# A nanobody against ZapA, substitution by substitution

The target is ZapA, a bacterial cell division protein.

Target sequence: MRSTESGVQISILGKEYSVACPDEKRDELLAAASFLDQNMREIQQSGAVLGTERVAVMAALNIAHDLLSLRENTGLTLEMETRIKALRRNLEEALDGQAEMEL

Starting nanobody: QVQLVESGGGLVQAGGSLRLSCAASGSIYYILSMGWYRQAPGKQRELVAAIIGSIITTYADSVKGRFTISRDNAKNTVYLQMNSLKPGDTAVYYCNLRQSVYRDTEQYWGQGTQVTVSS

Predicted structure:
């Protein structure tokens, strides 16, 4: 199979998004989406934060805090830094493409 | 395959303090939240406090300002500092952990520790 980009459907808080993704990165994208969804659901169910936008920001802050703490305590490898940048790019593309996150 | 070991419960006079600890061990992946619930006789189990991720905390209204939850990430341990205890805080306190494992969420409970506040 040759590498191509295709639309991958992900679900975050029950809303579907189509994200362009090289075929060989599909599993990583789905895992990242599931991980983000789990974090957002945990914050939403807590009642500590109201509104989908605020829930997304707090989930991102939790994840960013944990990432930065990991770098301080253990040192990040170049490979981990590359994976994190790829995840950020995929999220930015999802927000641009097809979702109404502002509703 | 996660074990939660609770400690710190006991008998204390009203106005006193206790510190609960809950250490998680076993197959720890990514902790989504850790927290404390309590159940008094004849009542439903209720959330007392939780830390979601590393930085977001939530408290039951009845304990705000008196209880403080914290987490030691290196030890996968959550603490509940309980100050200005009232007889109404008497309950069995349960540690709870929720984690992300691949695409699933797993939940674990401790065995509970008794907190008794005498007047």
């Amino acid at each position: 199979m040759r590498s191509t980009e295709s639309g991958v459907q992900i679900s975050i808080l029950g809303k579907e998004y189509s994200v362009a993704c090289p075929d060989e990165k599909r599993d990583e994208l789905l895992a990242a989406a599931s991980f983000l969804d789990q974090n957002m659901r945990e914050i939403q169910q807590s009642g500590a934060v109201l509104g989908t936008e605020r829930v997304a920001v707090m989930a991102a802050l939790n994840i960013a805090h944990d990432l930065l703490s990991l770098r301080e305590n253990t040192g990040l490898t170049l490979e981990m830094e590359t994976r994190i940048k790829a995840l950020r790019r995929n999220l930015e593309e999802a927000l641009d493409g097809q979702a109404e996150m502002e509703l | 395959q996660v074990q939660l070991v609770e400690s710190g419960g006991g008998l204390v006079q009203a106005g006193g303090s206790l510190r609960l600890s809950c250490a998680a061990s076993g197959s720890i992946y990514y902790i989504l939240s850790m927290g404390w619930y309590r159940q008094a006789p004849g009542k439903q189990r209720e959330l007392v406090a939780a830390i979601i991720g590393s930085i977001i905390t939530t408290y039951a209204d009845s304990v705000k300002g008196r209880f403080t939850i914290s987490r030691d990430n290196a030890k996968n341990t959550v603490y509940l500092q309980m100050n200005s205890l009232k007889p109404g805080d008497t309950a069995v306190y349960y540690c709870n952990l929720r984690q992300s494992v691949y695409r699933d969420t797993e939940q674990y409970w401790g065995q509970g520790t008794q907190v008794t506040v005498s007047s």

The site is mostly helical. One stretch of ZapA, from D27 to S46, presents F35, Q38 and E42. A loop containing A48 follows, then a helical stretch bearing M58, L61, N62, H65 and D66.

All structures and effects on binding here are a prediction model's judgments, not measurements. Numbering runs sequentially along each chain, without an antibody scheme. Substitutions are always in the nanobody, and each candidate is built on and compared with the running best, initially the starting design.

## CDR2 and the neighboring loops

Q: What do Y30S in CDR1 and Y102G in CDR3 do?

A: Predicted affinity holds about level, and the starting design stays. Y30 lies against ZapA's F35 and hydrogen-bonds to its D66, whereas serine only grazes F35. Position 102 makes little contact either way. Both rings seem dispensable in this setting.

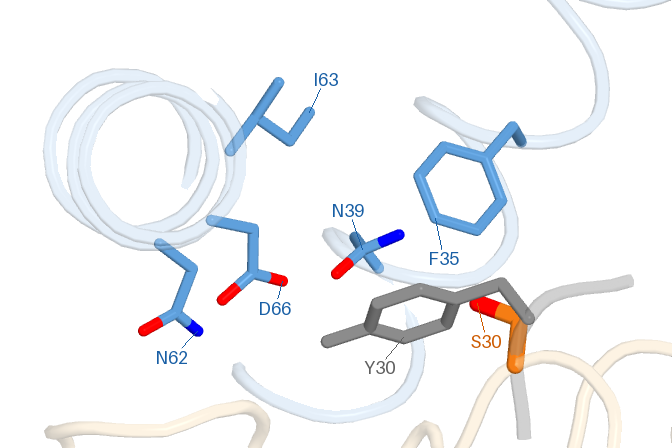
Y30S near ZapA's F35 and D66, with the old side chain gray, the new one orange and target residues blue. The close-ups each come from a single predicted structure, whose polar contacts are dashed; some don't hold up in repeat predictions, and the text doesn't count them.

Q: How do T57S and T58I in CDR2 fare?

A: The model sees little difference, so neither is kept. Position 57 loses a faint touch on ZapA's A48, while I58 settles more fully against the target's S46 and A48, with no evident net benefit.

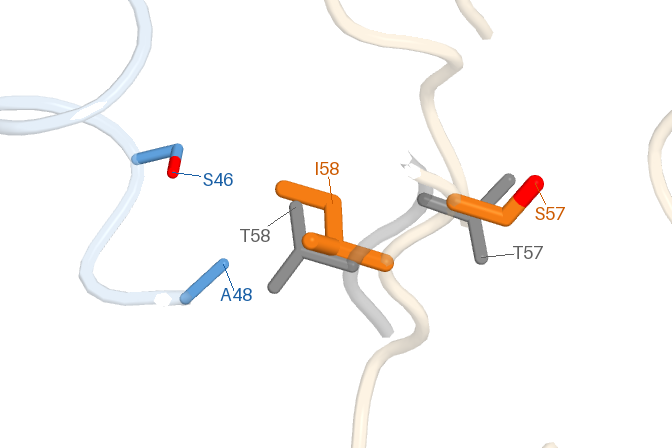
T58I and T57S beside ZapA's S46 and A48.

Q: What about I55L alone, in CDR2?

A: Predicted affinity rises, and this becomes the running best. Leucine keeps isoleucine's contacts with ZapA's L61 and H65 and adds N62, including a backbone hydrogen bond. Branching farther from the backbone may let the loop sit closer to the helix.

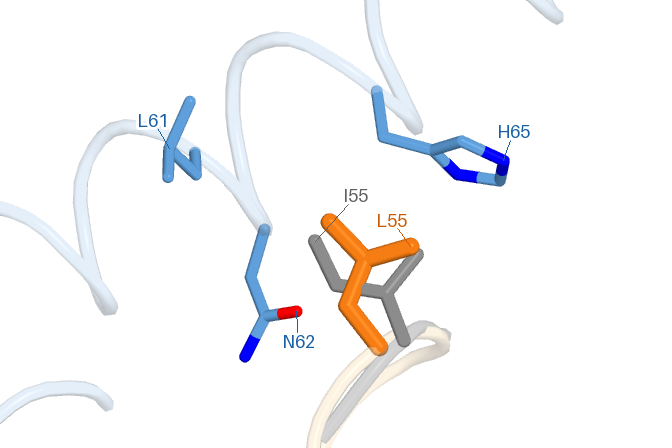
I55L with ZapA's L61, N62 and H65.

Q: What follows from Y30W, G53T, L55K and D104F together?

A: This candidate is far less likely to bind, by the model, and is dropped. It cannot be placed reliably, so its contacts are unknown. Lysine puts a charge where leucine met ZapA's L61, and threonine may crowd the target's N62, but neither is tested alone.

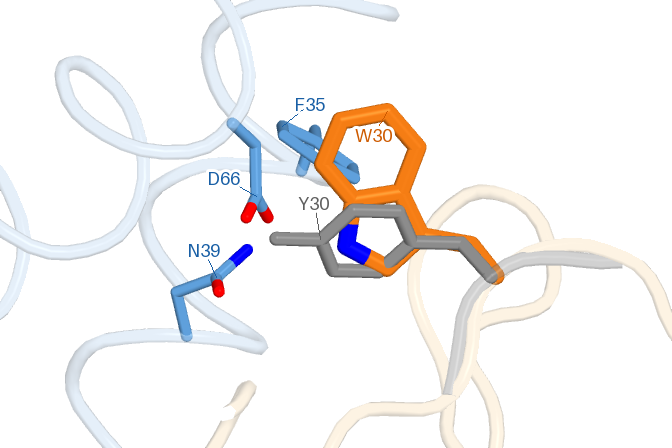
Y30W overlaid on the earlier design's pose, near ZapA's F35, N39 and D66.

Q: Do T58V and Y102G change the prediction?

A: Hardly, and the running best stands. V58 skims ZapA's S46 and A48 as threonine does, and G102 still brushes the target's Q38. The nanobody's R103 gains contact with ZapA's L30, to no clear effect.

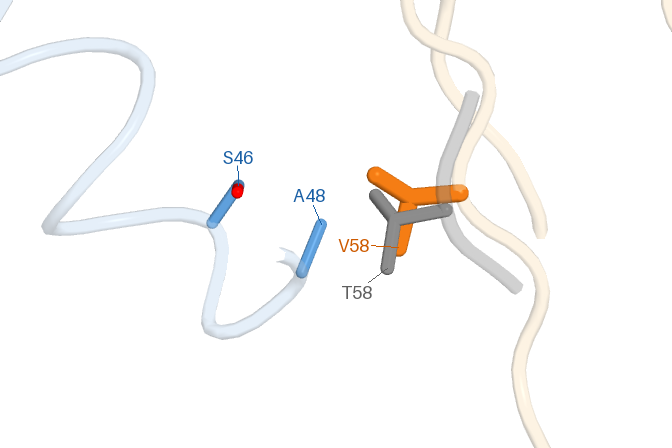
T58V next to ZapA's S46 and A48.

Q: How does CDR2 take G53F, S54H, L55I and T58I?

A: Predicted affinity falls sharply, no dependable pose emerges, and the set is discarded. L55I undoes the earlier gain, and S54H removes the hydroxyl that bonds to ZapA's D66. A ring replacing glycine beside the target's N62 could also clash, though the cause remains open.

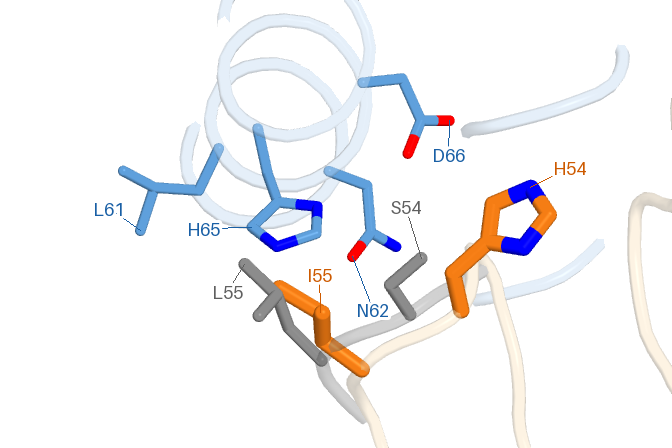
L55I and S54H laid onto the earlier design's pose, with ZapA's L61, N62, H65 and D66.

## Around ZapA's E42 and N62

Q: What happens with L32N, S33Y, R98H and Y102Q?

A: Predicted affinity is much lower, and none is carried forward. The model finds no convincing arrangement. In the running best, L32 touches ZapA's E42, S33 hydrogen-bonds to it and R98 forms a salt bridge with it. Bulky tyrosine and mostly uncharged histidine plausibly serve this carboxylate poorly.

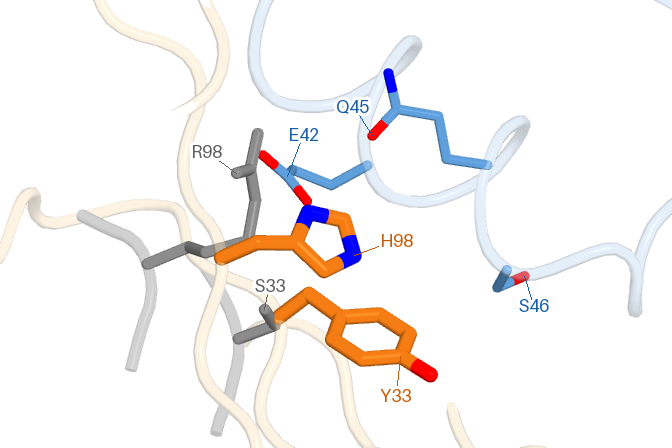
S33Y and R98H near ZapA's E42, Q45 and S46.

Q: And with S33A, I52L, G53E and T58Y?

A: By the model, binding is far less likely, so the running best stays. The pose is too uncertain to read. Alanine lacks the hydroxyl that S33 offers ZapA's E42, and I52L reshapes a side chain nestled against the target's E42, I43 and S46. Position 53 also loses its glycine, so blame cannot be assigned.

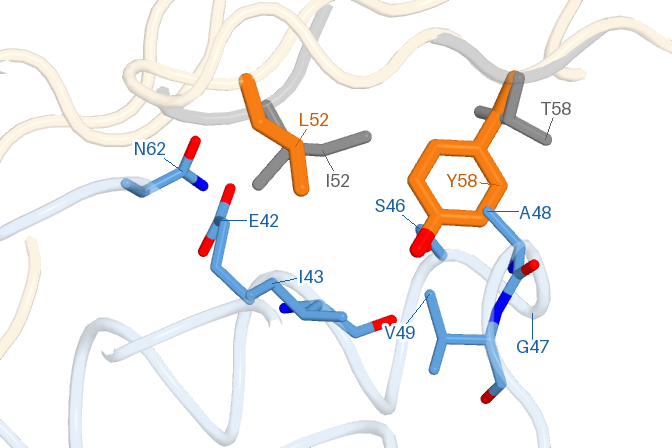
I52L and T58Y superimposed on the earlier design's pose, near ZapA's E42, I43, S46 and A48.

Q: Where do S54F and R98K lead?

A: To higher predicted affinity and a new running best. F54 gives up serine's hydrogen bond to ZapA's D66, but rests against the target's N62 and H65 and makes a backbone hydrogen bond to N62. K98 preserves the salt bridge to ZapA's E42. Elsewhere, the nanobody's Y102 gains a backbone hydrogen bond to the target's Q38, while its L32, I52 and L55 lose some packing. The ring is the likelier contributor, though this pair does not isolate it.

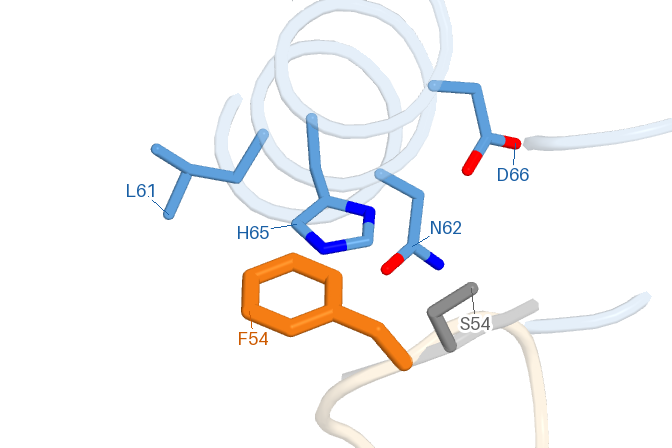
S54F with ZapA's L61, N62, H65 and D66.

Q: What does F54N do by itself?

A: Predicted affinity falls, and F54 is retained. Asparagine still touches ZapA's H65 and restores a hydrogen bond to its D66, but loses the N62 contacts. Although the nanobody's I52 and L55 recover contacts, an aromatic face seems worth more here than a small polar group.

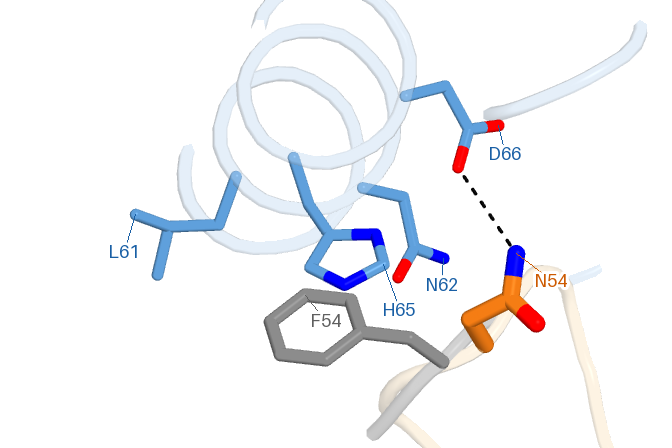
F54N beside ZapA's N62, H65 and D66.

## The Q38 face and the A48 loop

Q: What is the effect of T58S and D104N?

A: Predicted affinity is essentially unchanged, and neither is adopted. S58 adds a hydrogen bond to the backbone of ZapA's S46, while position 104 stays at the fringe of the target's Q38. An extra hydrogen bond need not pay, perhaps because water would serve as well.

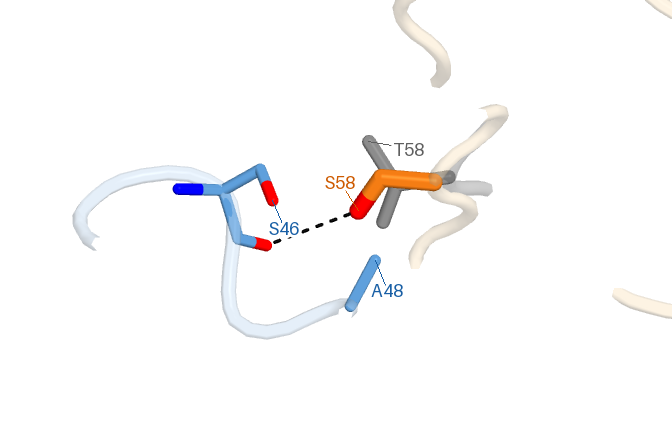
T58S near ZapA's S46 and A48.

Q: How do Y30V, F54M, I56T and T105D fare together?

A: Predicted affinity drops steeply, and the candidate is set aside. V30 no longer reaches ZapA's D66, and M54 loses the target's N62. I56 touches ZapA's hydrophobic I43, V49 and M58, but the smaller, polar threonine keeps only I43. Hydrogen bonds from positions 105 and 102 to the target's Q38 also vanish. Any of these losses could contribute.

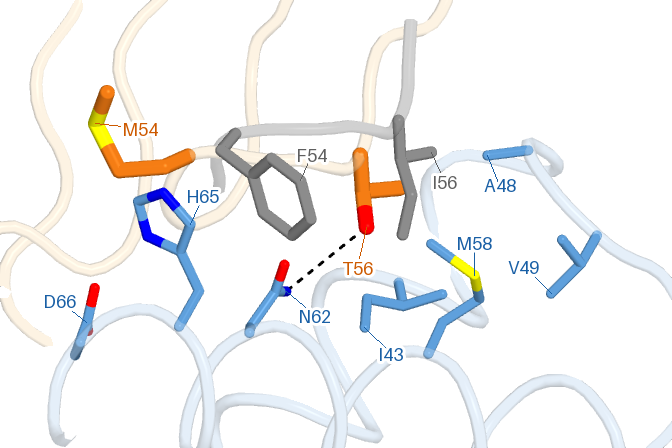
I56T and F54M among ZapA's I43, V49, M58, N62 and H65.

Q: What comes of L32F, T58A, S100G and Y102I?

A: A much lower predicted affinity, leaving the running best in place. F32 adds contact with ZapA's F35, and A58 changes little. However, G100 loses serine's contact with the target's F35 and its hydrogen bond to Q38, and I102 loses the backbone bond to Q38. Weaker pairing with that glutamine is a plausible, unisolated cause.

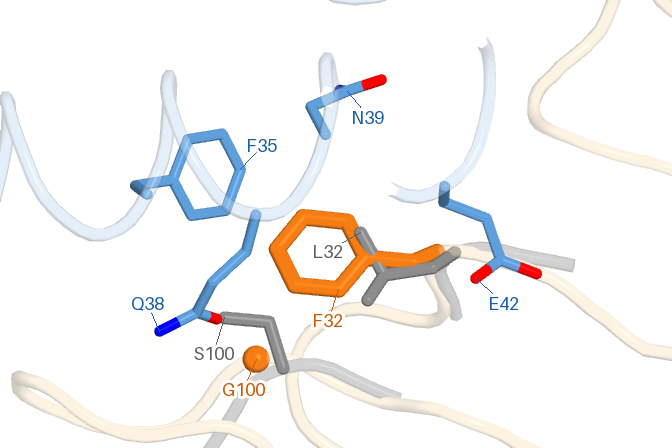
L32F and S100G with ZapA's F35, Q38, N39 and E42.

Q: What about L55F, T58K, K98R and R103Y?

A: This candidate is more likely to bind, by the model, and becomes the running best. L55, by now resting only against ZapA's M58, gives way to a ring that meets L61 and H65, with a backbone hydrogen bond to N62. Y103 covers the target's L30, A31 and S34, where arginine covered only S34. K58 leans on ZapA's A48, and R98 keeps the salt bridge. Broader aromatic packing may explain the gain, but no substitution earns sole credit.

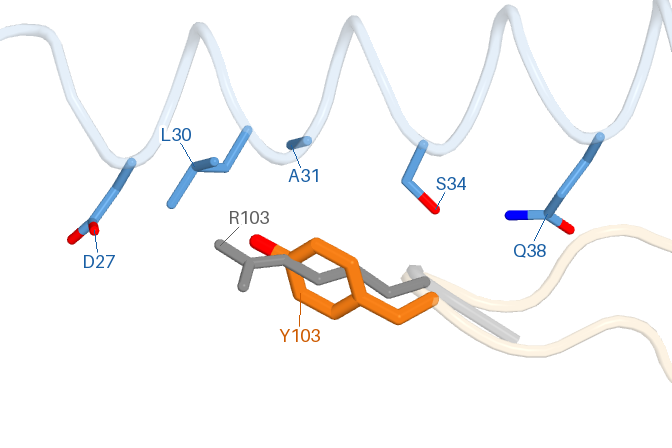
R103Y with ZapA's D27, L30, A31, S34 and Q38.

## CDR1 and CDR3 along the E42 helix

Q: What does S33P do alone?

A: Predicted affinity falls a long way, so serine stays. Proline still touches ZapA's E42 but cannot donate a hydrogen bond. The nanobody's L32 also loses contact with the target's Q38, and its R98 packs less against E42. Both the missing hydroxyl and a constrained backbone could be responsible.

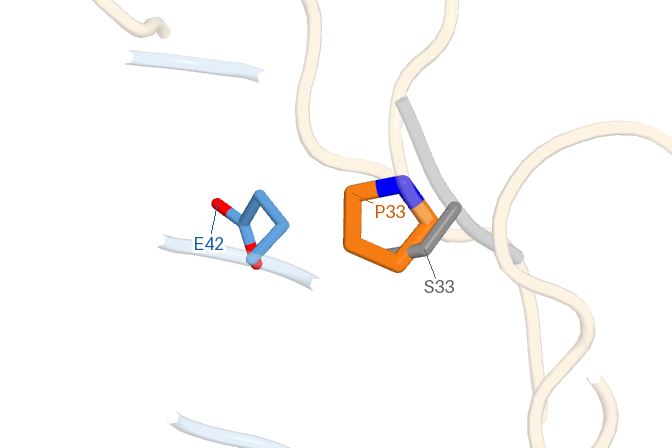
S33P beside ZapA's E42.

Q: And R98K alone?

A: The candidate is about as likely to bind, by the model, and R98 remains. Either side chain forms the salt bridge to ZapA's E42, suggesting that charge matters more than shape. This also points to S54F as the source of the earlier paired gain.

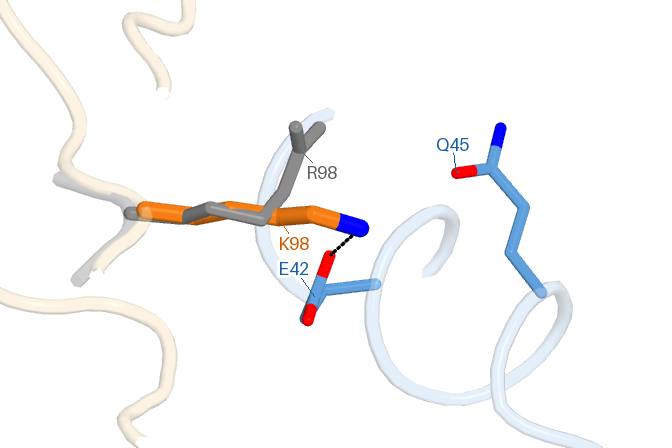
R98K with ZapA's E42 and Q45.

Q: What results from Y30F and S100M?

A: Predicted affinity is far lower, and both are rejected. F30 keeps contact with ZapA's F35 and D66 and adds N39, but loses the hydrogen bond to D66. M100 touches the target's F35 and Q38 without bonding to Q38, and the nanobody's Y102 loses its Q38 bond too. Since Y30S was tolerated earlier, S100M is the stronger suspect, although the background differs.

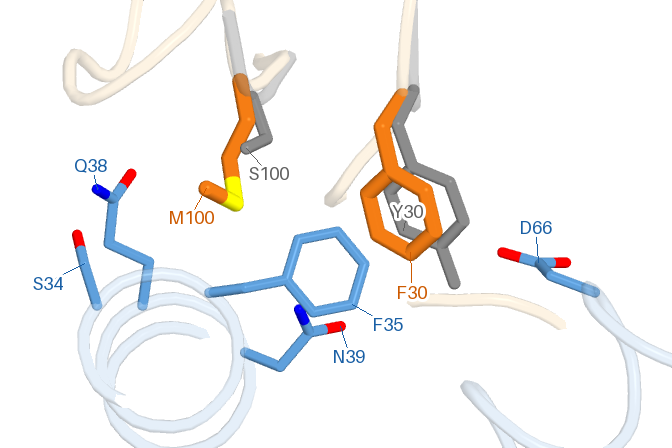
Y30F and S100M near ZapA's F35, Q38 and D66, with the old binder laid onto the new pose.

## The whole interface

The overall best carries S54F, I55F, T58K and R103Y. Its modelled interface is confident, and its predicted affinity is far higher than the starting design's.

Final nanobody: QVQLVESGGGLVQAGGSLRLSCAASGSIYYILSMGWYRQAPGKQRELVAAIIGFFITKYADSVKGRFTISRDNAKNTVYLQMNSLKPGDTAVYYCNLRQSVYYDTEQYWGQGTQVTVSS

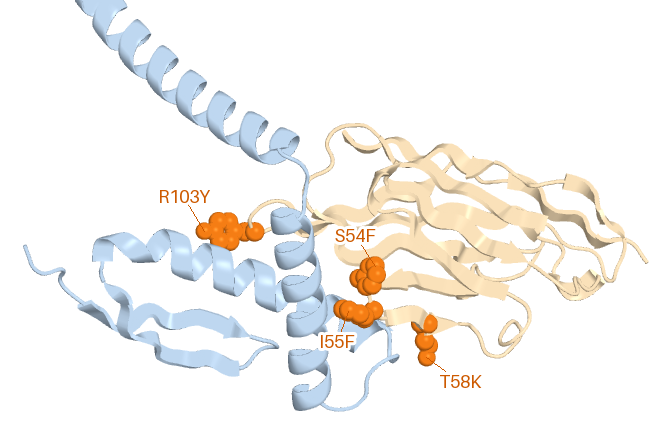
The final complex, with ZapA pale blue, the nanobody pale orange and side chains that differ from the start as orange spheres.

The predictions favor polar partners for ZapA's E42 and Q38. The nanobody serves E42 with S33 and either arginine or lysine at 98, and Q38 with S100, T105 and a backbone bond from Y102.

Around these, they favor hydrophobic cover: F54 and F55 against the target's L61 and H65, I52 and I56 around its I43, and Y103 over its L30, A31 and S34. Support is most direct for F54, since F55 and Y103 arrive only in a group. Nanobody position 58 tolerates varied side chains.

The predictions argue against proline at nanobody position 33 and asparagine at 54. Replacing the nanobody's G53 or S100, or removing the charge at 98, also looks risky, although these changes appear only alongside others.